# Redesigning a minibinder against a Ruegeria Rap1a domain protein

The target is a Rap1a immunity protein domain-containing protein from an unclassified Ruegeria.

Target sequence: MITRKTLISKLIFAATASFPQLSASQDFTSATVLDWDPVSQNALFQPSITMTNIVAMRTGEHDQIVTCINDWYGTEDQQAERHDEILRVLADYPEHHPQGIILAVIEKACGKF

Starting binder sequence: QSFSFTYREAAKKILRALKAMGSDSEEAKELKREIEEFLKENPEISDSDDKALYELIRLFLKLLRILPKR

The predicted pose of the binder on its target:
């Protein structure tokens, strides 16, 4: 039986990974994001990481991940370093969906959901 | 960490990102109004409020739609 927490997690994951009706482009890829200016890149990264942490907090089974993200992404210097790391990984996987890359970077740092 | 993330703080981050982009498109203006209305109608949000969470997700997805116009 699907619980509310499981359903919410699947909705957020599906929406961030492959919901094309809410994307401005069907070819929204890592390469696309790499061509954006830094302000637009930050406008993708910061809210995406924040929403990932919200989902982890809501599911209740991921308290260690929530704490880790807070510590990993807590300062302006850390945020800049994490964004640089995301950009490097995007460059390595130019045809992947950028939300999948962002999630993978979080999971490498803080553990799989 | 003493810092905690709430639905209201997430909405404020989406709004901040949207304002920083400086877009004058009608889509961006509408999203700003929707986020401001969300914050006004939800002065206190429980972390267990599913309706508010679904609305927050919807607002985030609209931000993602706006980003690629650059």
């Amino acid at each position: 039986m699907i619980t509310r927490k499981t359903l919410i997690s699947k909705l957020i994951f599906a929406a961030t990974a492959s919901f094309p009706q809410l994307s401005a482009s069907q070819d929204f890829t890592s390469a696309t994001v790499l061509d954006w200016d830094p302000v637009s890149q930050n406008a993708l990264f910061q809210p995406s990481i924040t929403m990932t942490n919200i989902v982890a907090m809501r599911t209740g089974e991921h308290d260690q991940i929530v704490t880790c993200i807070n510590d990993w992404y807590g300062t302006e210097d850390q945020q800049a370093e994490r964004h640089d790391e995301i950009l490097r990984v995007l460059a390595d996987y130019p045809e992947h969906h950028p939300q999948g890359i962002i999630l993978a970077v979080i999971e490498k740092a803080c553990g799989k959901f | 960490q003493s810092f905690s993330f709430t639905y209201r703080e997430a909405a404020k981050k989406i709004l901040r990102a949207l304002k920083a982009m400086g877009s004058d498109s009608e889509e961006a203006k509408e999203l700003k109004r929707e986020i401001e209305e969300f914050l006004k109608e939800n002065p206190e949000i429980s972390d267990s409020d599913d309706k508010a969470l679904y609305e927050l997700i919807r607002l985030f997805l609209k931000l993602l739609r706006i980003l690629p116009k650059r």

All structures here are computer models, and every effect on binding is predicted from them rather than measured.

## 1. D50->V

Bearing the D50->V swap, the binder is predicted to bind far less strongly than the starting design, our initial baseline. D50, in the binder's helix 3, forms salt bridges with target R4 and R58. Valine has no charge to offer these arginines, and the variant cannot be placed on the target with confidence. The charge pairing probably helps anchor the binder, and D50 stays.

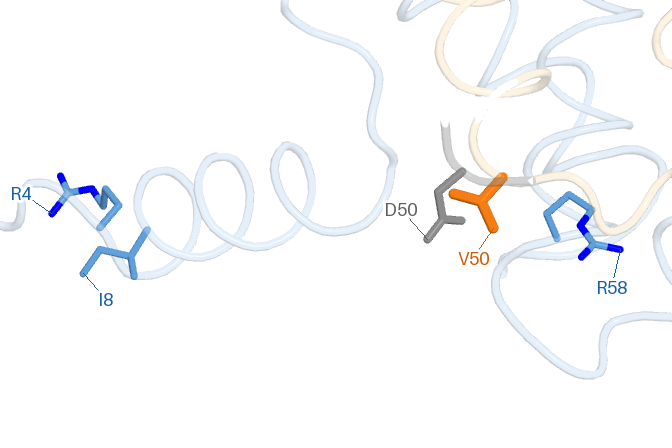
D50->V is shown with target R4, I8 and R58, with the old side chain gray, the new one orange and target residues blue. Each close-up shows one of several predicted models, with close polar atoms joined by dashes; the text follows the consensus of the predictions, so the two can differ.

## 2. R65->K

Predicted affinity for the R65->K variant stays about the same. Neither residue makes a lasting contact with the target from this spot in helix 3, and both are positively charged, so the interface has little reason to notice. The baseline keeps R65.

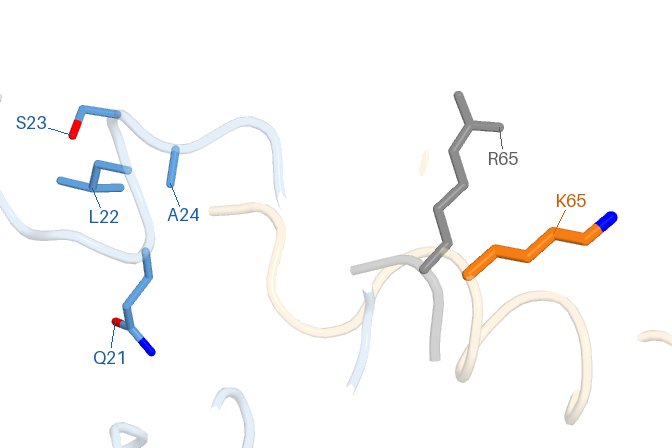
R65->K is shown with target Q21, L22, S23 and A24.

## 3. F3->M and A10->P

Together, F3->M and A10->P are predicted to be highly unfavorable. In the baseline, loop residue F3 only grazes target N70, while A10 in helix 1 brushes target T50, M51 and I54. The variant has no reliable docked position. Proline is the natural suspect, since it lacks the backbone NH needed for helical hydrogen bonding, but this design cannot separate the swaps. Both are dropped.

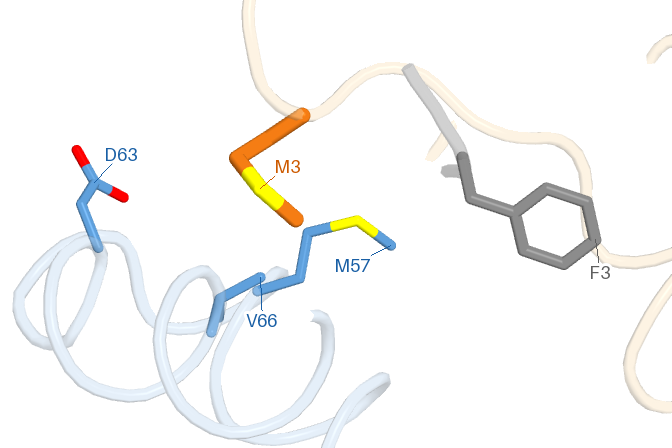
F3->M is shown with target M57, D63 and V66, with the variant laid onto the earlier design's pose.

## 4. I57->M

Compared with the baseline, the I57->M variant is predicted to bind worse. I57, in helix 3, packs against target I12, whereas with methionine the binding arrangement becomes uncertain. Both side chains are hydrophobic, so shape may matter here, with the compact, branched isoleucine fitting better than a long, flexible chain. I57 stays.

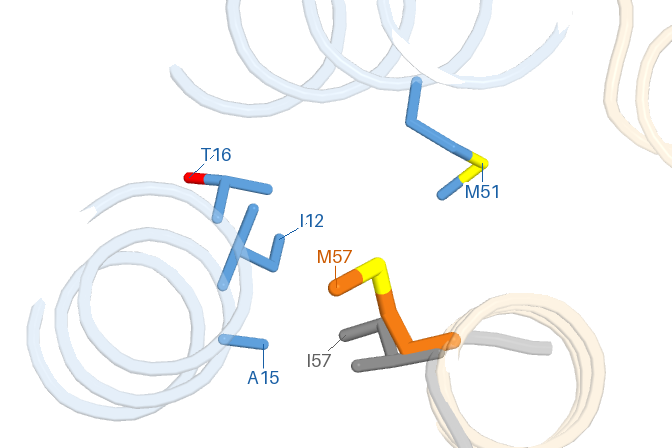
I57->M is shown with target I12, A15, T16 and M51.

## 5. M21->Q, D49->M and L67->F

With M21->Q, D49->M and L67->F, the binder is expected to bind much less strongly. In the baseline, M21 in helix 1 rests on target A43, loop residue D49 skims target R58, and L67 in helix 3 lies against target W36, A43 and L44. The variant yields no trustworthy complex. Added polarity at 21, lost charge at 49 or extra bulk at 67 could each be responsible, and none is kept.

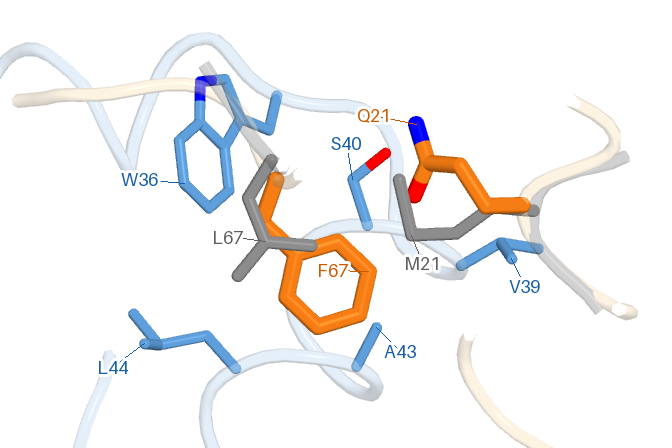
L67->F and M21->Q are shown with target W36, V39, S40, A43 and L44, with the variant laid onto the earlier design's pose.

## 6. S48->D

Predicted affinity is essentially unchanged by S48->D. The binder's loop residue S48 makes a backbone hydrogen bond to target R58, while D48 only brushes that arginine. An acid near an arginine sounds attractive, but no salt bridge appears in the model. The baseline stands.

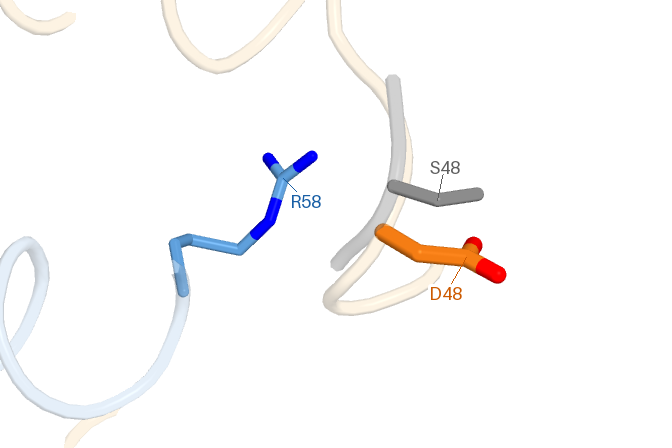
S48->D is shown with target R58.

## 7. S4->L and L67->A

The pairing of S4->L and L67->A is predicted to be highly favorable. Loop position 4 has no steady target contact before or after, and shrinking L67 gives up its packing on target W36, A43 and L44. Elsewhere, binder M21 moves from target A43 to W36, and binder L64 gains target Q99.

The smaller residue may let its neighbors settle more comfortably, though the contacts do not show which swap is responsible. Both enter the new baseline.

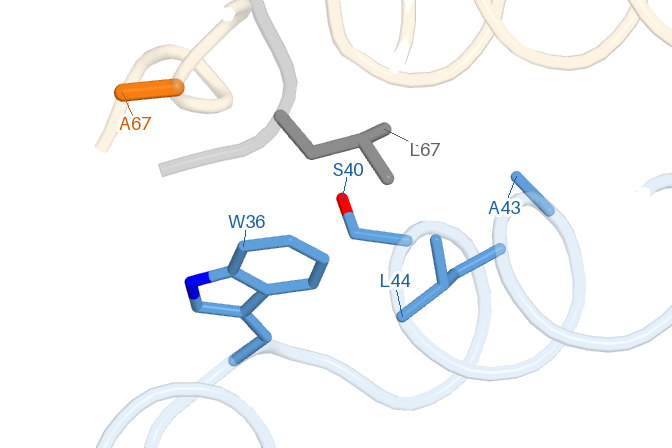
L67->A is shown with target W36, S40, A43 and L44.

## 8. K13->Q

Set against that baseline, K13->Q gives far better predicted binding. K13, in helix 1, packs on target T50. Glutamine keeps that contact, extends the packing to target Q46 and P47, and hydrogen bonds to T50, although binder L63 loses its packing on P47. A neutral amide, able to donate and accept hydrogen bonds, seems well matched to this partly polar patch. Q13 is carried forward.

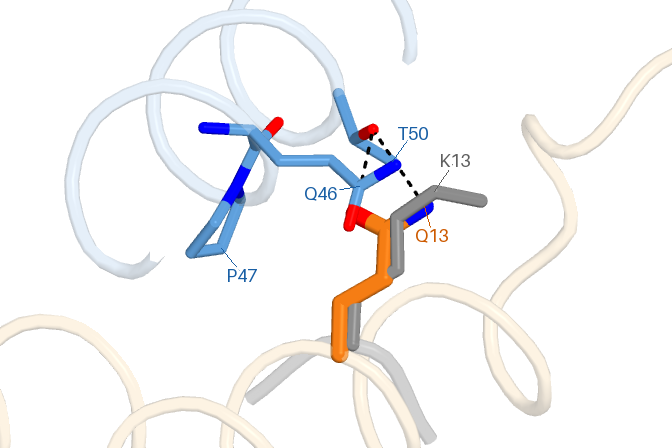
K13->Q is shown with target Q46, P47 and T50.

## 9. P68->A

Carrying P68->A, the binder is predicted to bind more strongly. P68, at the end of helix 3, lies against target W36 and S40, whereas alanine lies against target F28. Binder A67 now also reaches F28 and W36, and binder A20 gains a backbone hydrogen bond to S40. Removing the rigid proline may let the helix end nestle against these aromatic rings. A68 joins the baseline.

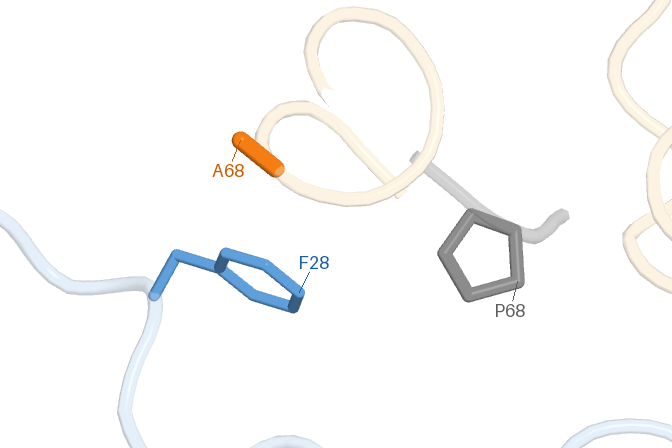
P68->A is shown with target F28, with the old binder laid onto the new pose.

## 10. A17->S, I57->L and F60->A

Predicted affinity falls sharply with A17->S, I57->L and F60->A. In helix 1, S17 keeps alanine's packing on target A43 and adds a hydrogen bond to target Q46. In helix 3, L57 packs on target M51, which I57 only grazes in the current baseline. But F60 covers target P47, S48 and M51, and alanine hardly reaches even M51.

The binder shifts, picking up some contacts while its Q13 loses packing on P47 and T50. Removing the ring is a plausible cause, though it is not tested alone. None of the swaps is kept.

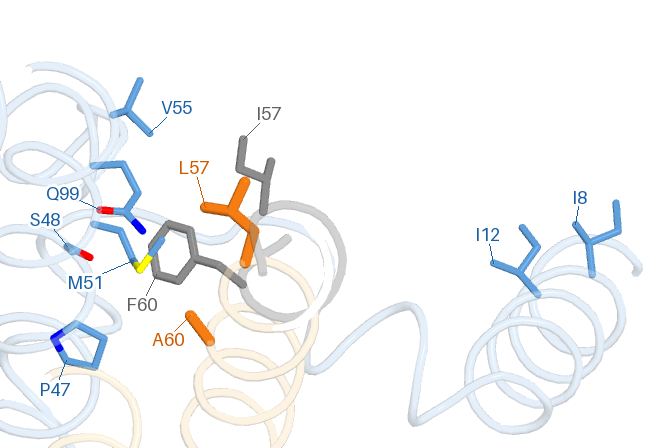
F60->A and I57->L are shown with target I8, I12, P47, S48, M51, V55 and Q99.

## 11. A10->V, D47->M and S48->E

The combination of A10->V, D47->M and S48->E is predicted to be favorable. In helix 1, valine turns alanine's glancing contacts with target T50 and I54 into real packing. In the loop, D47 only skims target R58, whereas M47 makes a backbone hydrogen bond to it and packs on target M57. E48 gives up serine's backbone bond to R58, and binder F5 loses target Y73.

Better nonpolar packing at 10 and 47 could explain the gain, but the credit cannot be divided. All three swaps pass into the baseline.

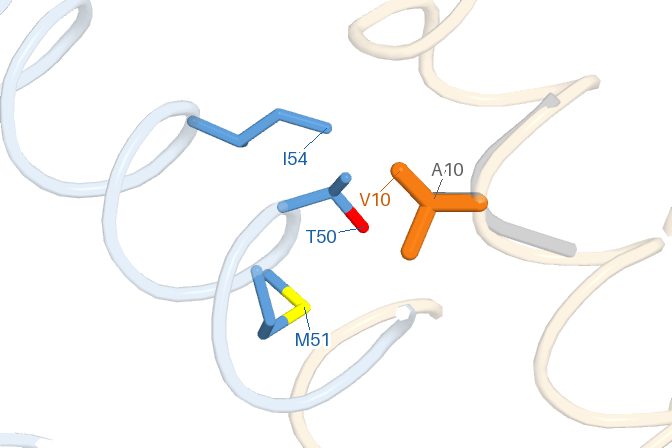
A10->V is shown with target T50, M51 and I54.

## 12. L53->M and A67->Y

The variant with L53->M and A67->Y is judged a worse binder than the baseline in the model. In helix 3, M53 packs on target R58 just as leucine does. Y67 keeps alanine's contacts with target F28 and W36 and adds L44, and binder I57 gains target V55. However, binder M21 and R70 lose W36, and binder A20 loses its hydrogen bond to target S40. The large ring may be displacing its neighbors, though M53 could also contribute. Both swaps are discarded.

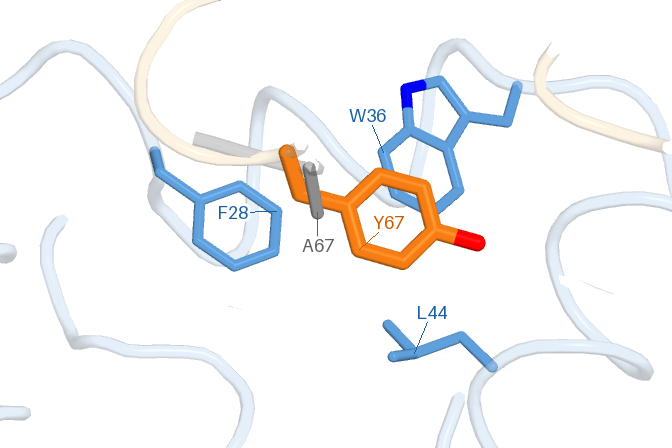
A67->Y is shown with target F28, W36 and L44, with the old binder laid onto the new pose.

## 13. L4->Q and Q13->K

With L4->Q and Q13->K, the binder is expected to bind less strongly. By now the binder's L4 packs on target Y73, a contact glutamine does not hold. K13 still packs on target Q46, P47 and T50 but lacks the hydrogen bond to T50, and binder F5 loses target I69. This agrees with design 8 in suggesting that the hydrogen bond matters, although the swap at 4 may share the cost. The baseline keeps L4 and Q13.

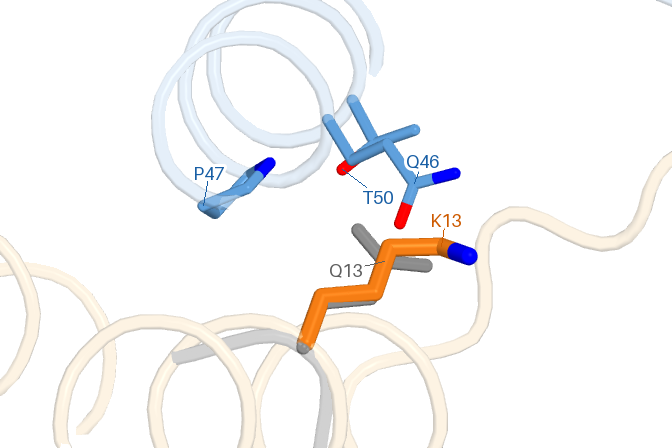
Q13->K is shown with target Q46, P47 and T50.

## 14. A17->T

Predicted affinity for the A17->T variant holds roughly level. The binder's A17 packs on target A43. Threonine does too, while also reaching target L44 and hydrogen bonding to the backbone of A43. The cost of taking a hydroxyl out of water may offset these additions. A17 stays.

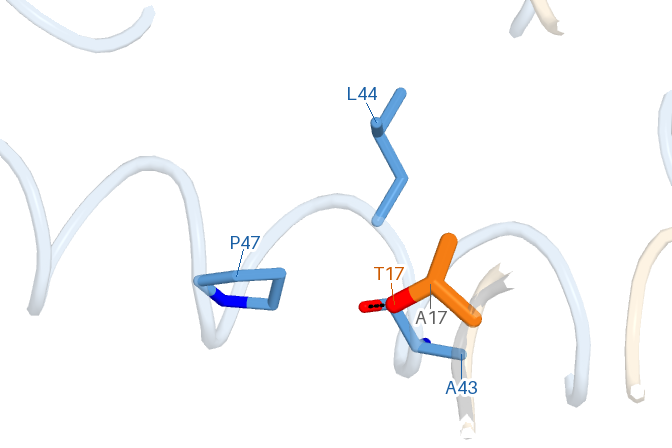
A17->T is shown with target A43, L44 and P47, with the old binder laid onto the new pose.

## 15. L56->F, A67->V and R70->E

Taken together, L56->F, A67->V and R70->E are predicted to be unfavorable. The helix 3 swaps keep their partners, with F56 on target M51 and V67 on target F28 and W36. The binder's terminal R70, however, packs on W36, forms a salt bridge with target D37 and hydrogen bonds to target S40. Glutamate holds none of these and may be repelled by D37.

Despite some new packing elsewhere, binder Y7 also loses its hydrogen bond to target R58, and binder M47 leaves target M57. The charge reversal is a likely but unproven cause, and the baseline is unchanged.

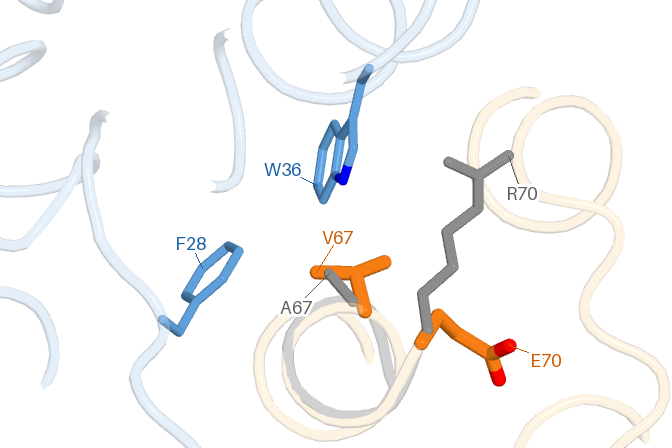
A67->V and R70->E are shown with target F28 and W36, with the old binder laid onto the new pose.

## 16. Y7->W, L63->K and L64->N

Against the baseline, the variant with Y7->W, L63->K and L64->N is predicted to bind far worse. Y7, in helix 1, packs on target I54 and hydrogen bonds to target R58. In helix 3, L63 brushes target L44 and P47, and L64 rests on target Q99. The variant finds no dependable placement. Tryptophan is bulkier than tyrosine and lacks its hydroxyl, while the other swaps make a nonpolar stretch polar. Any of these could hurt, and all are dropped.

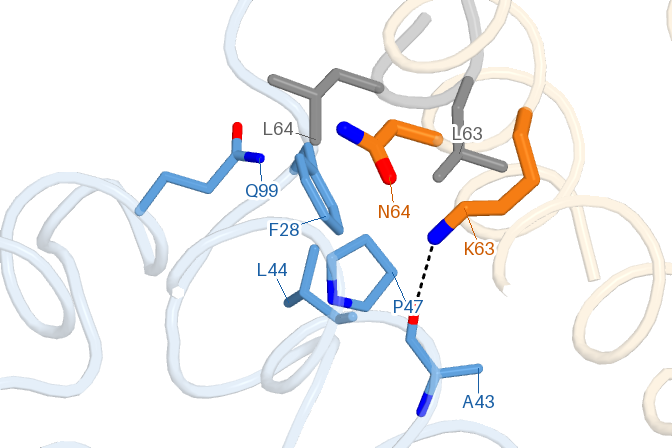
L64->N and L63->K are shown with target F28, A43, L44, P47 and Q99.

## 17. F5->Y, F60->A and R70->K

Bearing F5->Y, F60->A and R70->K, the binder has weaker predicted binding. Loop residue F5 lies against target T50, N53, I69 and N70, but tyrosine keeps only T50. A60 loses the ring's packing on target P47, S48 and M51. K70 still touches target W36 but loses the bonds to D37 and S40, so positive charge alone may not replace arginine. Binder V10 gains M51, yet every swapped position gives something up, and none of the swaps is kept.

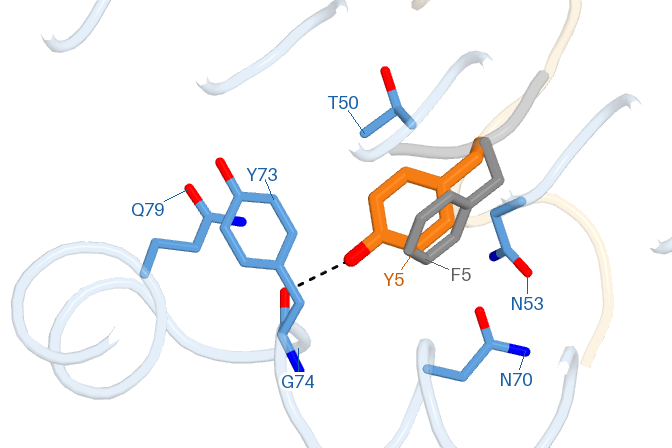
F5->Y is shown with target T50, N53, N70, Y73, G74 and Q79, with the old binder laid onto the new pose.

## 18. I14->Y

Predicted affinity goes down with I14->Y. I14, in helix 1, only grazes target P47, while tyrosine packs on both P47 and M51. Other binder contacts rearrange: V10 gains target M51 and A20 gains target V39, but L4 loses target Y73, and F5 trades target I69 and N70 for Y73. The added bulk may unseat the binder's N-terminal loop, costing more than it gains. I14 stays.

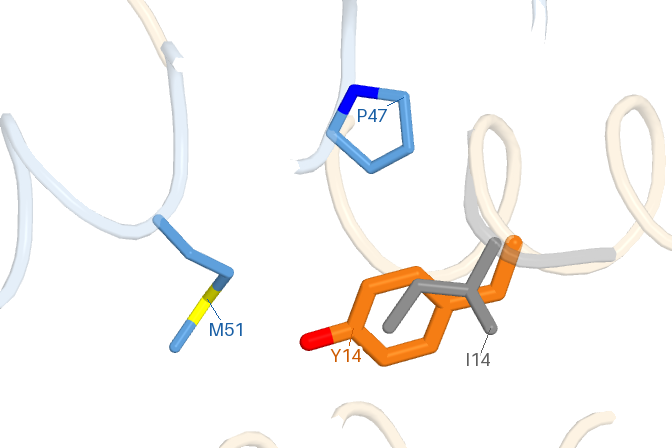
I14->Y is shown with target P47 and M51.

## What this target wants from a binder

The best overall is design 11, which carries S4->L, A10->V, K13->Q, D47->M, S48->E, L67->A and P68->A. It has a confidently modelled interface and far better predicted binding than the start.

Final binder sequence: QSFLFTYREVAKQILRALKAMGSDSEEAKELKREIEEFLKENPEISMEDDKALYELIRLFLKLLRIAAKR

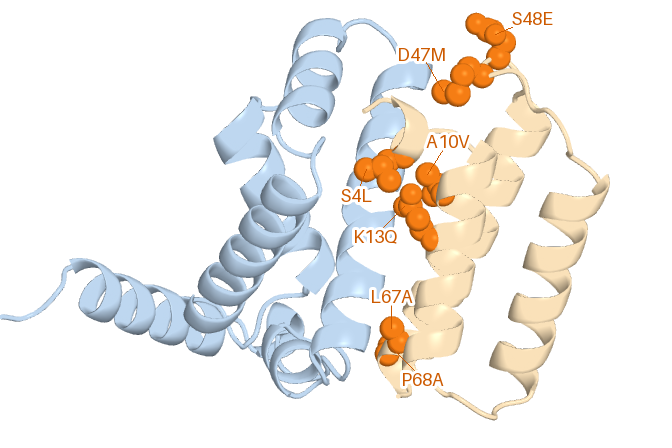
The final complex is shown with the target pale blue, the binder pale orange and the side chains that differ from the start as orange spheres.

Along the target helix containing P47, T50, M51 and I54, the predictions favor close-fitting nonpolar side chains. Binder F5, V10, L56, I57 and F60 supply these, with L4 on target Y73 and M47 on target M57 extending the surface. Near target F28 and W36, they favor small residues at binder 67 and 68, with M21 packing on W36 and L64 on target Q99.

The favored polar residues have specific partners: binder D50 and Y7 with target R58, binder Q13 with target T50, and binder R70 with target D37 and S40. The evidence is most direct for D50, Q13, I57 and A68, each tested alone, while the other preferences rest on combined swaps and modelled contacts.

The predictions argue against valine at binder 50, lysine at 13, methionine at 57, proline at 68 and tyrosine at 14. Less directly, they discourage proline at 10, bulk at 67, and losing F60 or R70. Binder positions 17, 48 and 65 tolerate the single swaps tried. Throughout, a new contact is worth judging alongside what the rest of the interface gives up for it.